Q: The target is a Herbaspirillum protein containing a regulator of ribonuclease activity B domain: MKNIVITILMALSLTSALAEECETRNNNISLEKIQGMFGQIKNQAKWDMSAPLVWGYFFVDPSQSKLSELSNYLGTNGYNMVELFFNGKSFTLHVEKSEVHTPESLNQRNTDFSALAKQRCIRSYDGFDVGAPKKS

The starting nanobody, numbered sequentially, is: QVQLVETGGGLVQAGGSLRLSCAASGNTFSNYAMGWFRQAPGKQRELVAAISLIGRTDYADSVKGRFTISRDNTKGSVYLQMNSLKPEDTAVYYCAASFGFHPRGHADYWGRGTQVTVSS

Predicted complex (target, then binder):
Amino acid sequence: MKNIVITILMALSLTSALAEECETRNNNISLEKIQGMFGQIKNQAKWDMSAPLVWGYFFVDPSQSKLSELSNYLGTNGYNMVELFFNGKSFTLHVEKSEVHTPESLNQRNTDFSALAKQRCIRSYDGFDVGAPKKS
Amino acid sequence: QVQLVETGGGLVQAGGSLRLSCAASGNTFSNYAMGWFRQAPGKQRELVAAISLIGRTDYADSVKGRFTISRDNTKGSVYLQMNSLKPEDTAVYYCAASFGFHPRGHADYWGRGTQVTVSS
């Protein structure tokens, strides 16, 4: 009895990832969508894509402490926390960095942050946005 | 250039309903996060409701349960259904869009706004 519950629950959790596997969502942002966005920025915003822009990155989780820890980690890696917002169900961590991206480097960042979210059992890396250069 | 055009504003009695629509020009509407902001006289512009590219929504606490944002990527439109309107909902409502996948970030394109007036 106890042996089957332990074995089957461990095997079941291996198949369902109930105990140890985190349910981190994939944002499904493809390189093609990123390339399209870069084209729109160039043609419509007329920002200099070879110079730093303000890139925002968004993580979502019900746990404030997980996102606070992530924010501290990202802070030591050159990101600035803009907001940790609670909508009544979950928190959204908004960090930003002034930097240069190509479609390929942003795609890689998107992949890296998705992996970071999974490593820290964060529900979602929700993606990114970009805004005008900081005014001086 | 993205152009955003709001419709559906007007005068309504408290307790009534309005539905705002925002049409975005361009062939890549599915690449934008969209949101509704409002500004009352003498107040700062505030986020009312936002919808991400993947359909996640966010609402100001003051409108939760009364307002619903939705989008139709096929028509290139975003909507704000406003129910149980109160006089404090009186404001100019703006549709906004940003490059990327989260509307709380950089709202770089704005419509010219539509007036909503709720009489008591």

A: All structures and binding effects here are predictions, and experiments might show otherwise.

Q: What happens with tyrosine in place of the binder's Phe99 and methionine in place of Phe101?

A: Phe99 rests against target Ile41, Ala45 and Trp47, and Phe101 against target Ile29, Lys33 and Phe128. Predicted affinity is about unchanged. Tyrosine keeps the same partners, while methionine trades target Lys33 for Gly127. Backbone hydrogen bonds to target Val130 and Phe128 survive, which may explain the tolerance.

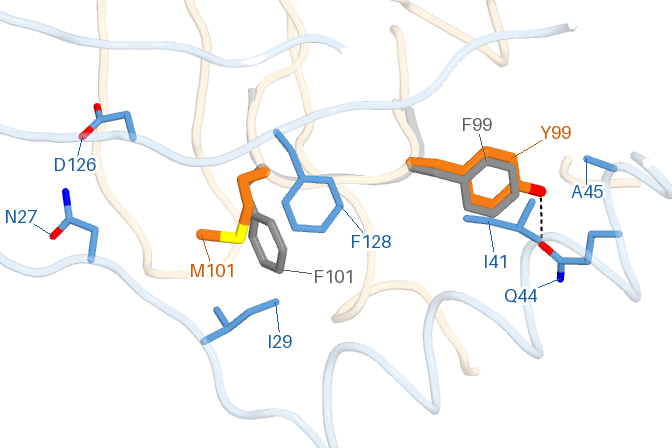
Tyrosine in place of Phe99 and methionine in place of Phe101, old side chains gray and new orange, with target residues including Ile41 and Phe128 blue. Here and below, any dashes link polar atoms that lie close in one sampled model; the text follows the consensus of the predictions, so the two can differ.

Q: And leucine in place of Asp58, lysine in place of His106 and serine in place of Asp108?

A: Asp58 grazes target Asn87, His106 hydrogen-bonds to target Asp129, and Asp108 meets target Trp47. The variant ranks about level. Leucine sits more snugly, lysine keeps only a backbone bond and serine barely reaches its partner, so gains and losses may cancel.

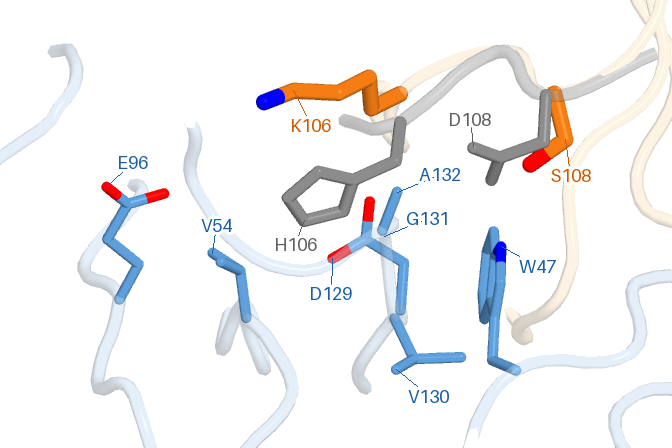
Lysine in place of His106 and serine in place of Asp108, with target Trp47 and Asp129.

Q: What about just histidine in place of Asp108?

A: The aspartate lies against target Trp47. Predicted affinity holds steady. Histidine preserves that contact, though binder Phe99 loses its backbone bond to target Val130.

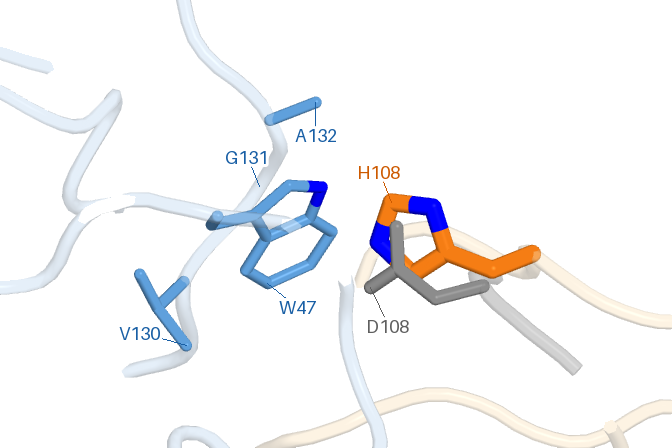
Histidine in place of Asp108, with target Trp47 and Val130.

Q: Aspartate in place of Phe99, with leucine in place of Asp108?

A: Both original residues touch target Trp47. The ranking hardly moves, but the nanobody docks differently and neither new residue makes steady contact. This therefore says little about aspartate's fit in the original hydrophobic site.

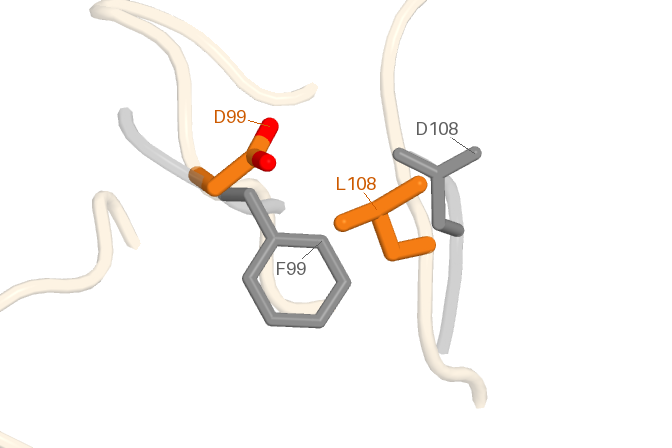
Aspartate in place of Phe99 and leucine in place of Asp108, with the old binder superimposed on the new pose.

Q: How about valine in place of Asn31 and tyrosine in place of Arg104?

A: Asn31 contacts target Gln40, and Arg104 target Phe85. The modelled interaction gets weaker, with no reliable binding arrangement. Losing a positive charge near target Glu83 may matter, but neither substitution is isolated.

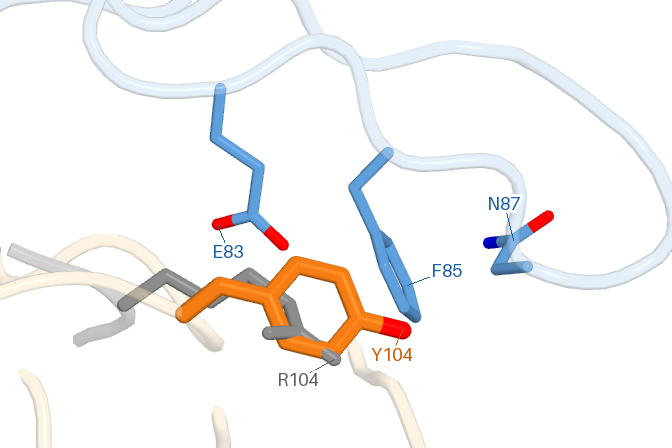
Tyrosine in place of Arg104, overlaid on the earlier pose, with target Glu83 and Phe85.

Q: Glycine in place of Arg56, proline in place of Arg104 and aspartate in place of Gly105?

A: Arg56 forms a salt bridge with target Asp126, Arg104 leans on target Phe85, and Gly105 brushes target Phe58 and Asp129. Predicted affinity falls and the docking becomes uncertain. A more negative binder plausibly suits these acidic strands poorly.

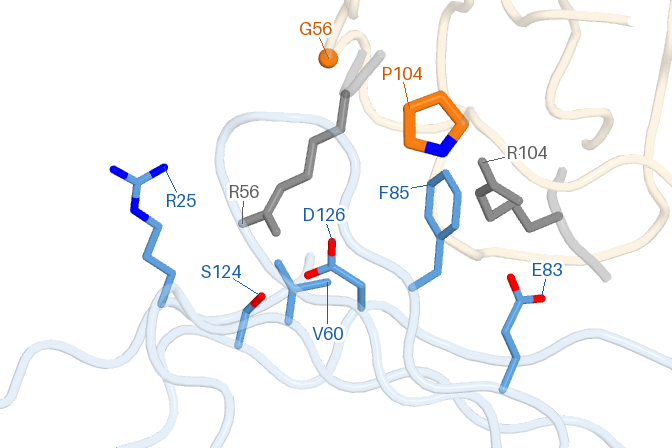
Glycine in place of Arg56 and proline in place of Arg104, with target Phe85 and Asp126.

Q: What does leucine in place of Gly100 do?

A: This CDR3 glycine lightly touches target Met37, Phe128 and Asp129. The substitution is predicted to diminish binding, and no dependable pose emerges. A bulky side chain may crowd the backbone pairing on either side.

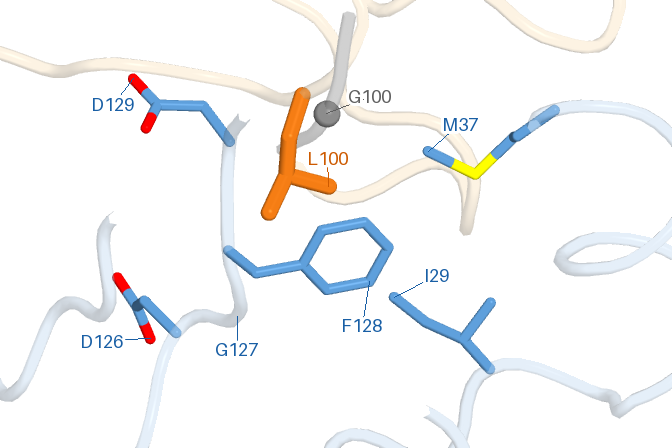
Leucine in place of Gly100, with target Met37 and Phe128.

Q: And arginine in place of Leu53?

A: Leu53, in CDR2, has no lasting target contact. The variant ranks worse and cannot be placed confidently. Lost contacts do not explain this.

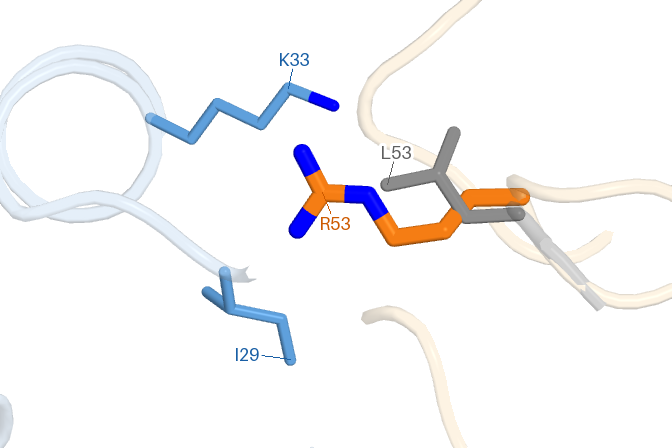
Arginine in place of Leu53, overlaid on the earlier pose, with target Ile29 and Lys33.

Q: Glutamate in place of Arg56, plus valine in place of Phe99?

A: Arg56 pairs with target Asp126, while Phe99 covers the target's Ile41 patch. Predicted affinity decreases, leaving the pose unresolved. Charge repulsion and reduced hydrophobic coverage could both contribute.

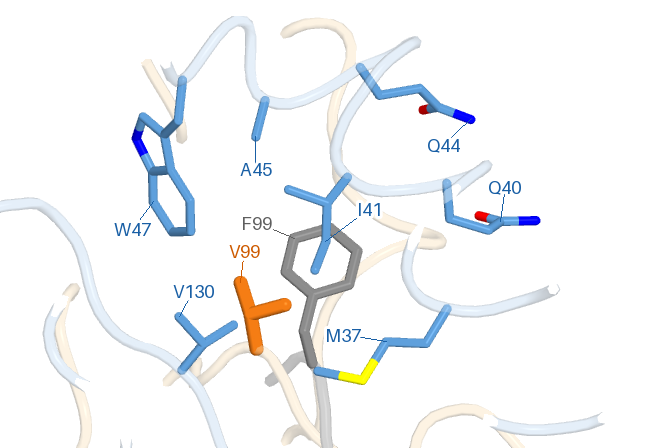
Valine in place of Phe99, with target Ile41 and Trp47.

Q: What about isoleucine in place of Ser98, methionine in place of Phe101 and histidine in place of Asp108?

A: In the starting design, still the incumbent, Ser98 has no steady partner, Phe101 meets target Ile29, Lys33 and Phe128, and Asp108 meets target Trp47. Predicted affinity rises, making this the new incumbent. Ile98 stays off the target, but binder Asn31, Arg56 and His102 gain contacts with target Met37, Val60 and Thr92 respectively, while binder His106 loses some packing. Isoleucine might reshape the loop, though the credit belongs to the combination.

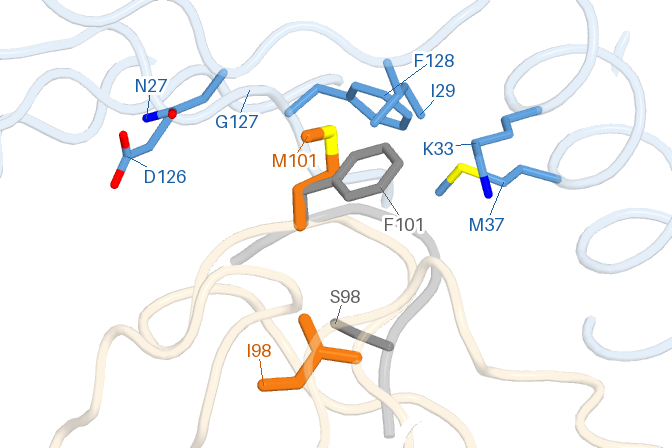
Methionine in place of Phe101 and isoleucine in place of Ser98, with target Ile29 and Phe128.

Q: From there, serine in place of Arg56, methionine in place of Phe99 and leucine in place of Arg104?

A: The arginines now bridge to target Asp126 and Glu83, and Phe99 lies against the target's helix and Trp47. The modelled interaction gets much weaker, without a trustworthy pose. Removing both salt bridges is a likely contributor.

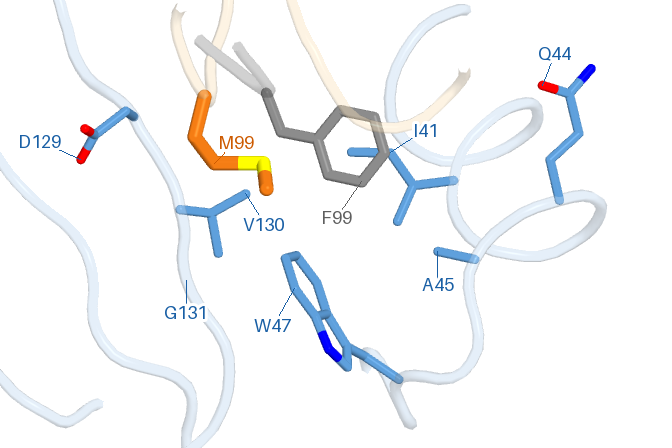
Methionine in place of Phe99, with target Ile41 and Trp47.

Q: Asparagine in place of Thr28, aspartate in place of Tyr32 and isoleucine in place of Phe99?

A: Thr28 and Tyr32 hydrogen-bond to target Gln40, and Phe99 covers neighboring target Ile41. Predicted affinity falls sharply, and the placement is unreliable. Together these substitutions probably disrupt the grip on that helix.

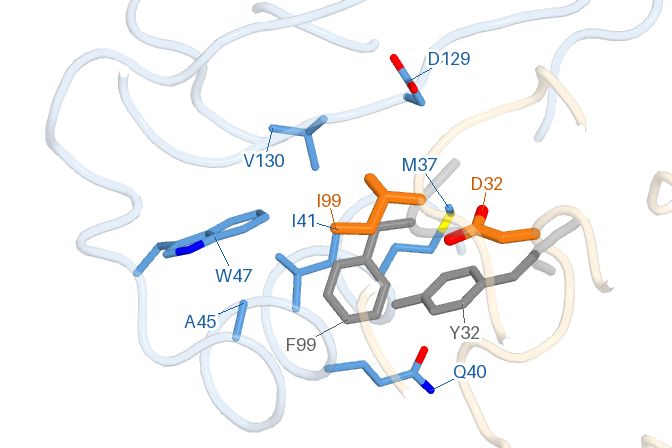
Isoleucine in place of Phe99 and aspartate in place of Tyr32, overlaid on the earlier pose, with target Gln40 and Ile41.

Q: How does threonine in place of Met101 fare?

A: Met101 contacts target Ile29, Gly127 and Phe128. Predicted affinity increases greatly, and this variant becomes the incumbent. Threonine retains the backbone pairing with target Phe128 and adds a side-chain hydrogen bond to that residue's backbone. A short polar group seems to suit this strand edge better than a long hydrophobic one.

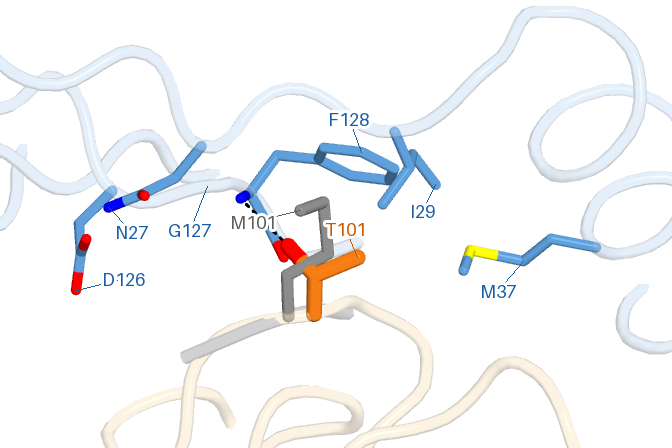
Threonine in place of Met101, with target Ile29 and Phe128.

Q: Asparagine in place of Tyr32, with tyrosine in place of Phe99?

A: Tyr32 now lies along target Met37, Ile41 and Gln44, and Phe99 against target Ile41, Gln44, Ala45 and Trp47. The pair is predicted to boost binding and is carried forward. Asn32 hydrogen-bonds to target Gln40, Tyr99 keeps the ring's contacts, and binder Phe29 gains packing against that same glutamine. CDR1 may settle better on the helix, but the individual contributions are unknown.

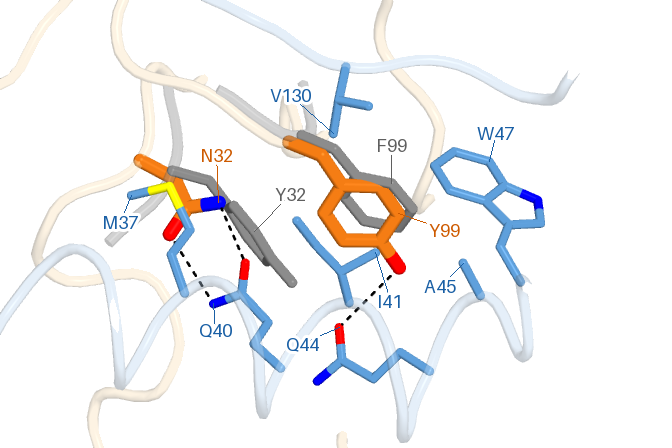
Tyrosine in place of Phe99 and asparagine in place of Tyr32, with target Gln40 and Trp47.

Q: Valine in place of Phe29, lysine in place of Arg56 and proline in place of Gly100?

A: Phe29 rests on target Gln40 and Gln44, Arg56 bridges to target Asp126, and Gly100 skims target Phe128. The variant ranks far worse, with no convincing pose. Lysine keeps the charge, so a proline-distorted backbone or the missing ring may matter more.

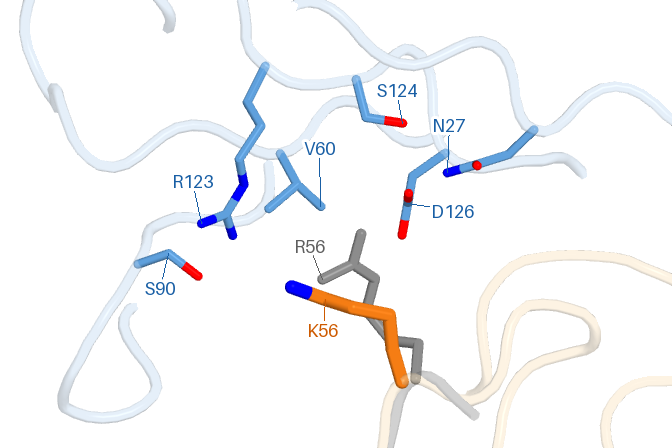
Lysine in place of Arg56, overlaid on the earlier pose, with target Val60 and Asp126.

Q: And asparagine in place of Phe29, with isoleucine in place of His102?

A: Phe29 covers those target glutamines, while His102 touches target Phe58 and hydrogen-bonds to target Asp126. Predicted affinity decreases steeply. The pose shifts, Asn29 scarcely reaches target Gln40, and Ile102 has no steady partner, suggesting that both loops lose an anchor.

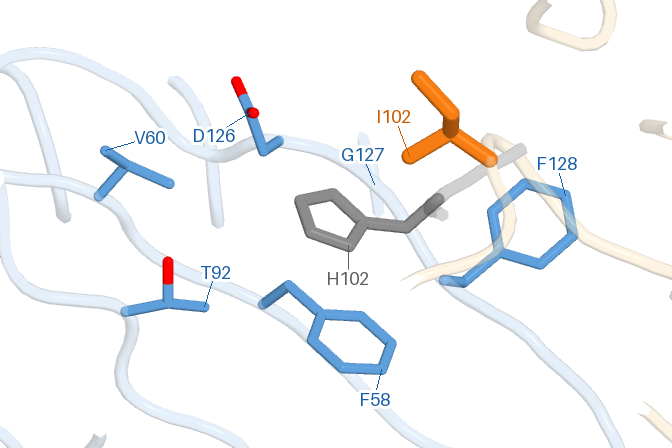
Isoleucine in place of His102, with target Phe58 and Asp126.

Q: What about alanine in place of Phe29 alone?

A: The ring spans target Gln40 and Gln44. The modelled interaction gets much weaker. Alanine makes no steady contact, binder Arg104 loses packing against target Phe58 and Thr92, and binder Arg56 approaches the like-charged target Arg25. The ring apparently helps position the wider interface.

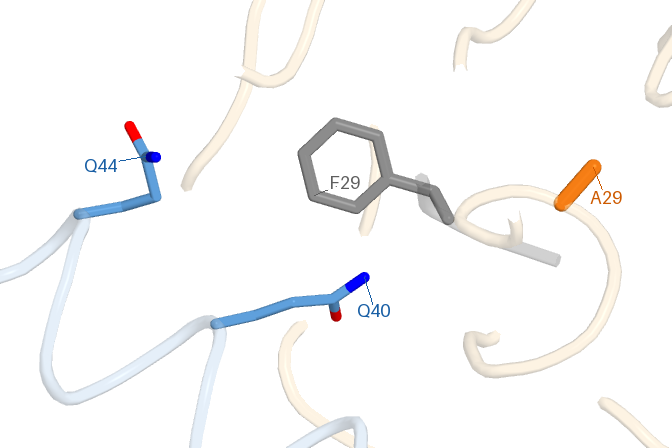
Alanine in place of Phe29, with target Gln40 and Gln44.

Q: Tyrosine in place of Arg56, threonine in place of Asp58 and lysine in place of Tyr99?

A: Arg56 pairs with target Asp126, Asp58 grazes target Phe85, and Tyr99 occupies the hydrophobic patch. Predicted affinity falls a long way. In a different pose, Tyr56 meets target Met37, Ile41 and Val130, Thr58 has no steady contact, and Lys99 just reaches the area of target Glu83. Losing the salt bridge and putting charge at a hydrophobic site probably disfavor the earlier arrangement.

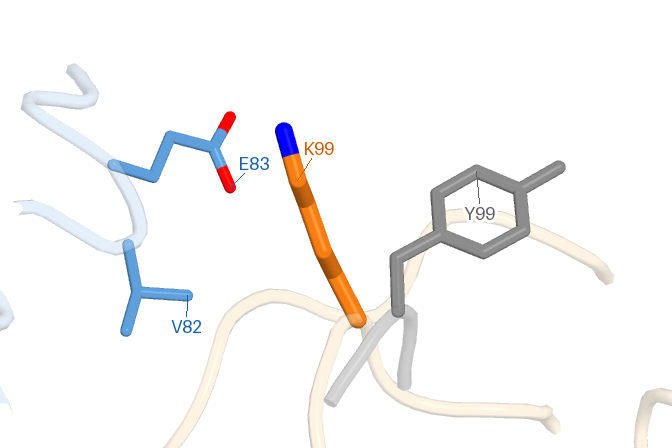
Lysine in place of Tyr99, with the old binder superimposed on the new pose, near target Val82 and Glu83.

Q: Which design ranks best overall?

A: The one carrying Asn32, Ile98, Tyr99, Thr101 and His108, which ranks far better than the start: QVQLVETGGGLVQAGGSLRLSCAASGNTFSNNAMGWFRQAPGKQRELVAAISLIGRTDYADSVKGRFTISRDNTKGSVYLQMNSLKPEDTAVYYCAAIYGTHPRGHAHYWGRGTQVTVSS

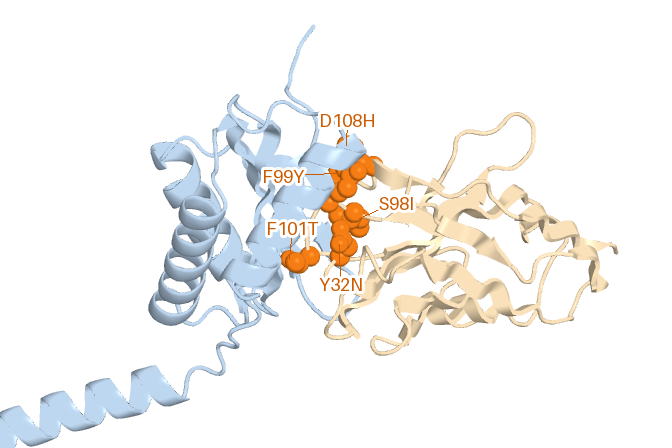
The final complex, target pale blue and binder pale orange, with side chains that differ from the start as orange spheres.

Q: What does this target want from a binder?

A: The predictions favor a CDR3 whose backbone pairs with target Phe128 and Val130. It works best with an aromatic ring at binder position 99 against target Ile41, Ala45 and Trp47, then glycine at 100 and a hydrogen-bonding threonine at 101. In CDR1, they favor the Phe29 ring over target Gln40 and Gln44. Binder Arg56, His102 and Arg104 appear to complement target Asp126 and Glu83, although that evidence comes from combined substitutions.

They argue against shrinking binder Phe29, adding bulk at 100 or putting arginine at 53 and, less directly, against removing the interface arginines or the ring at 99.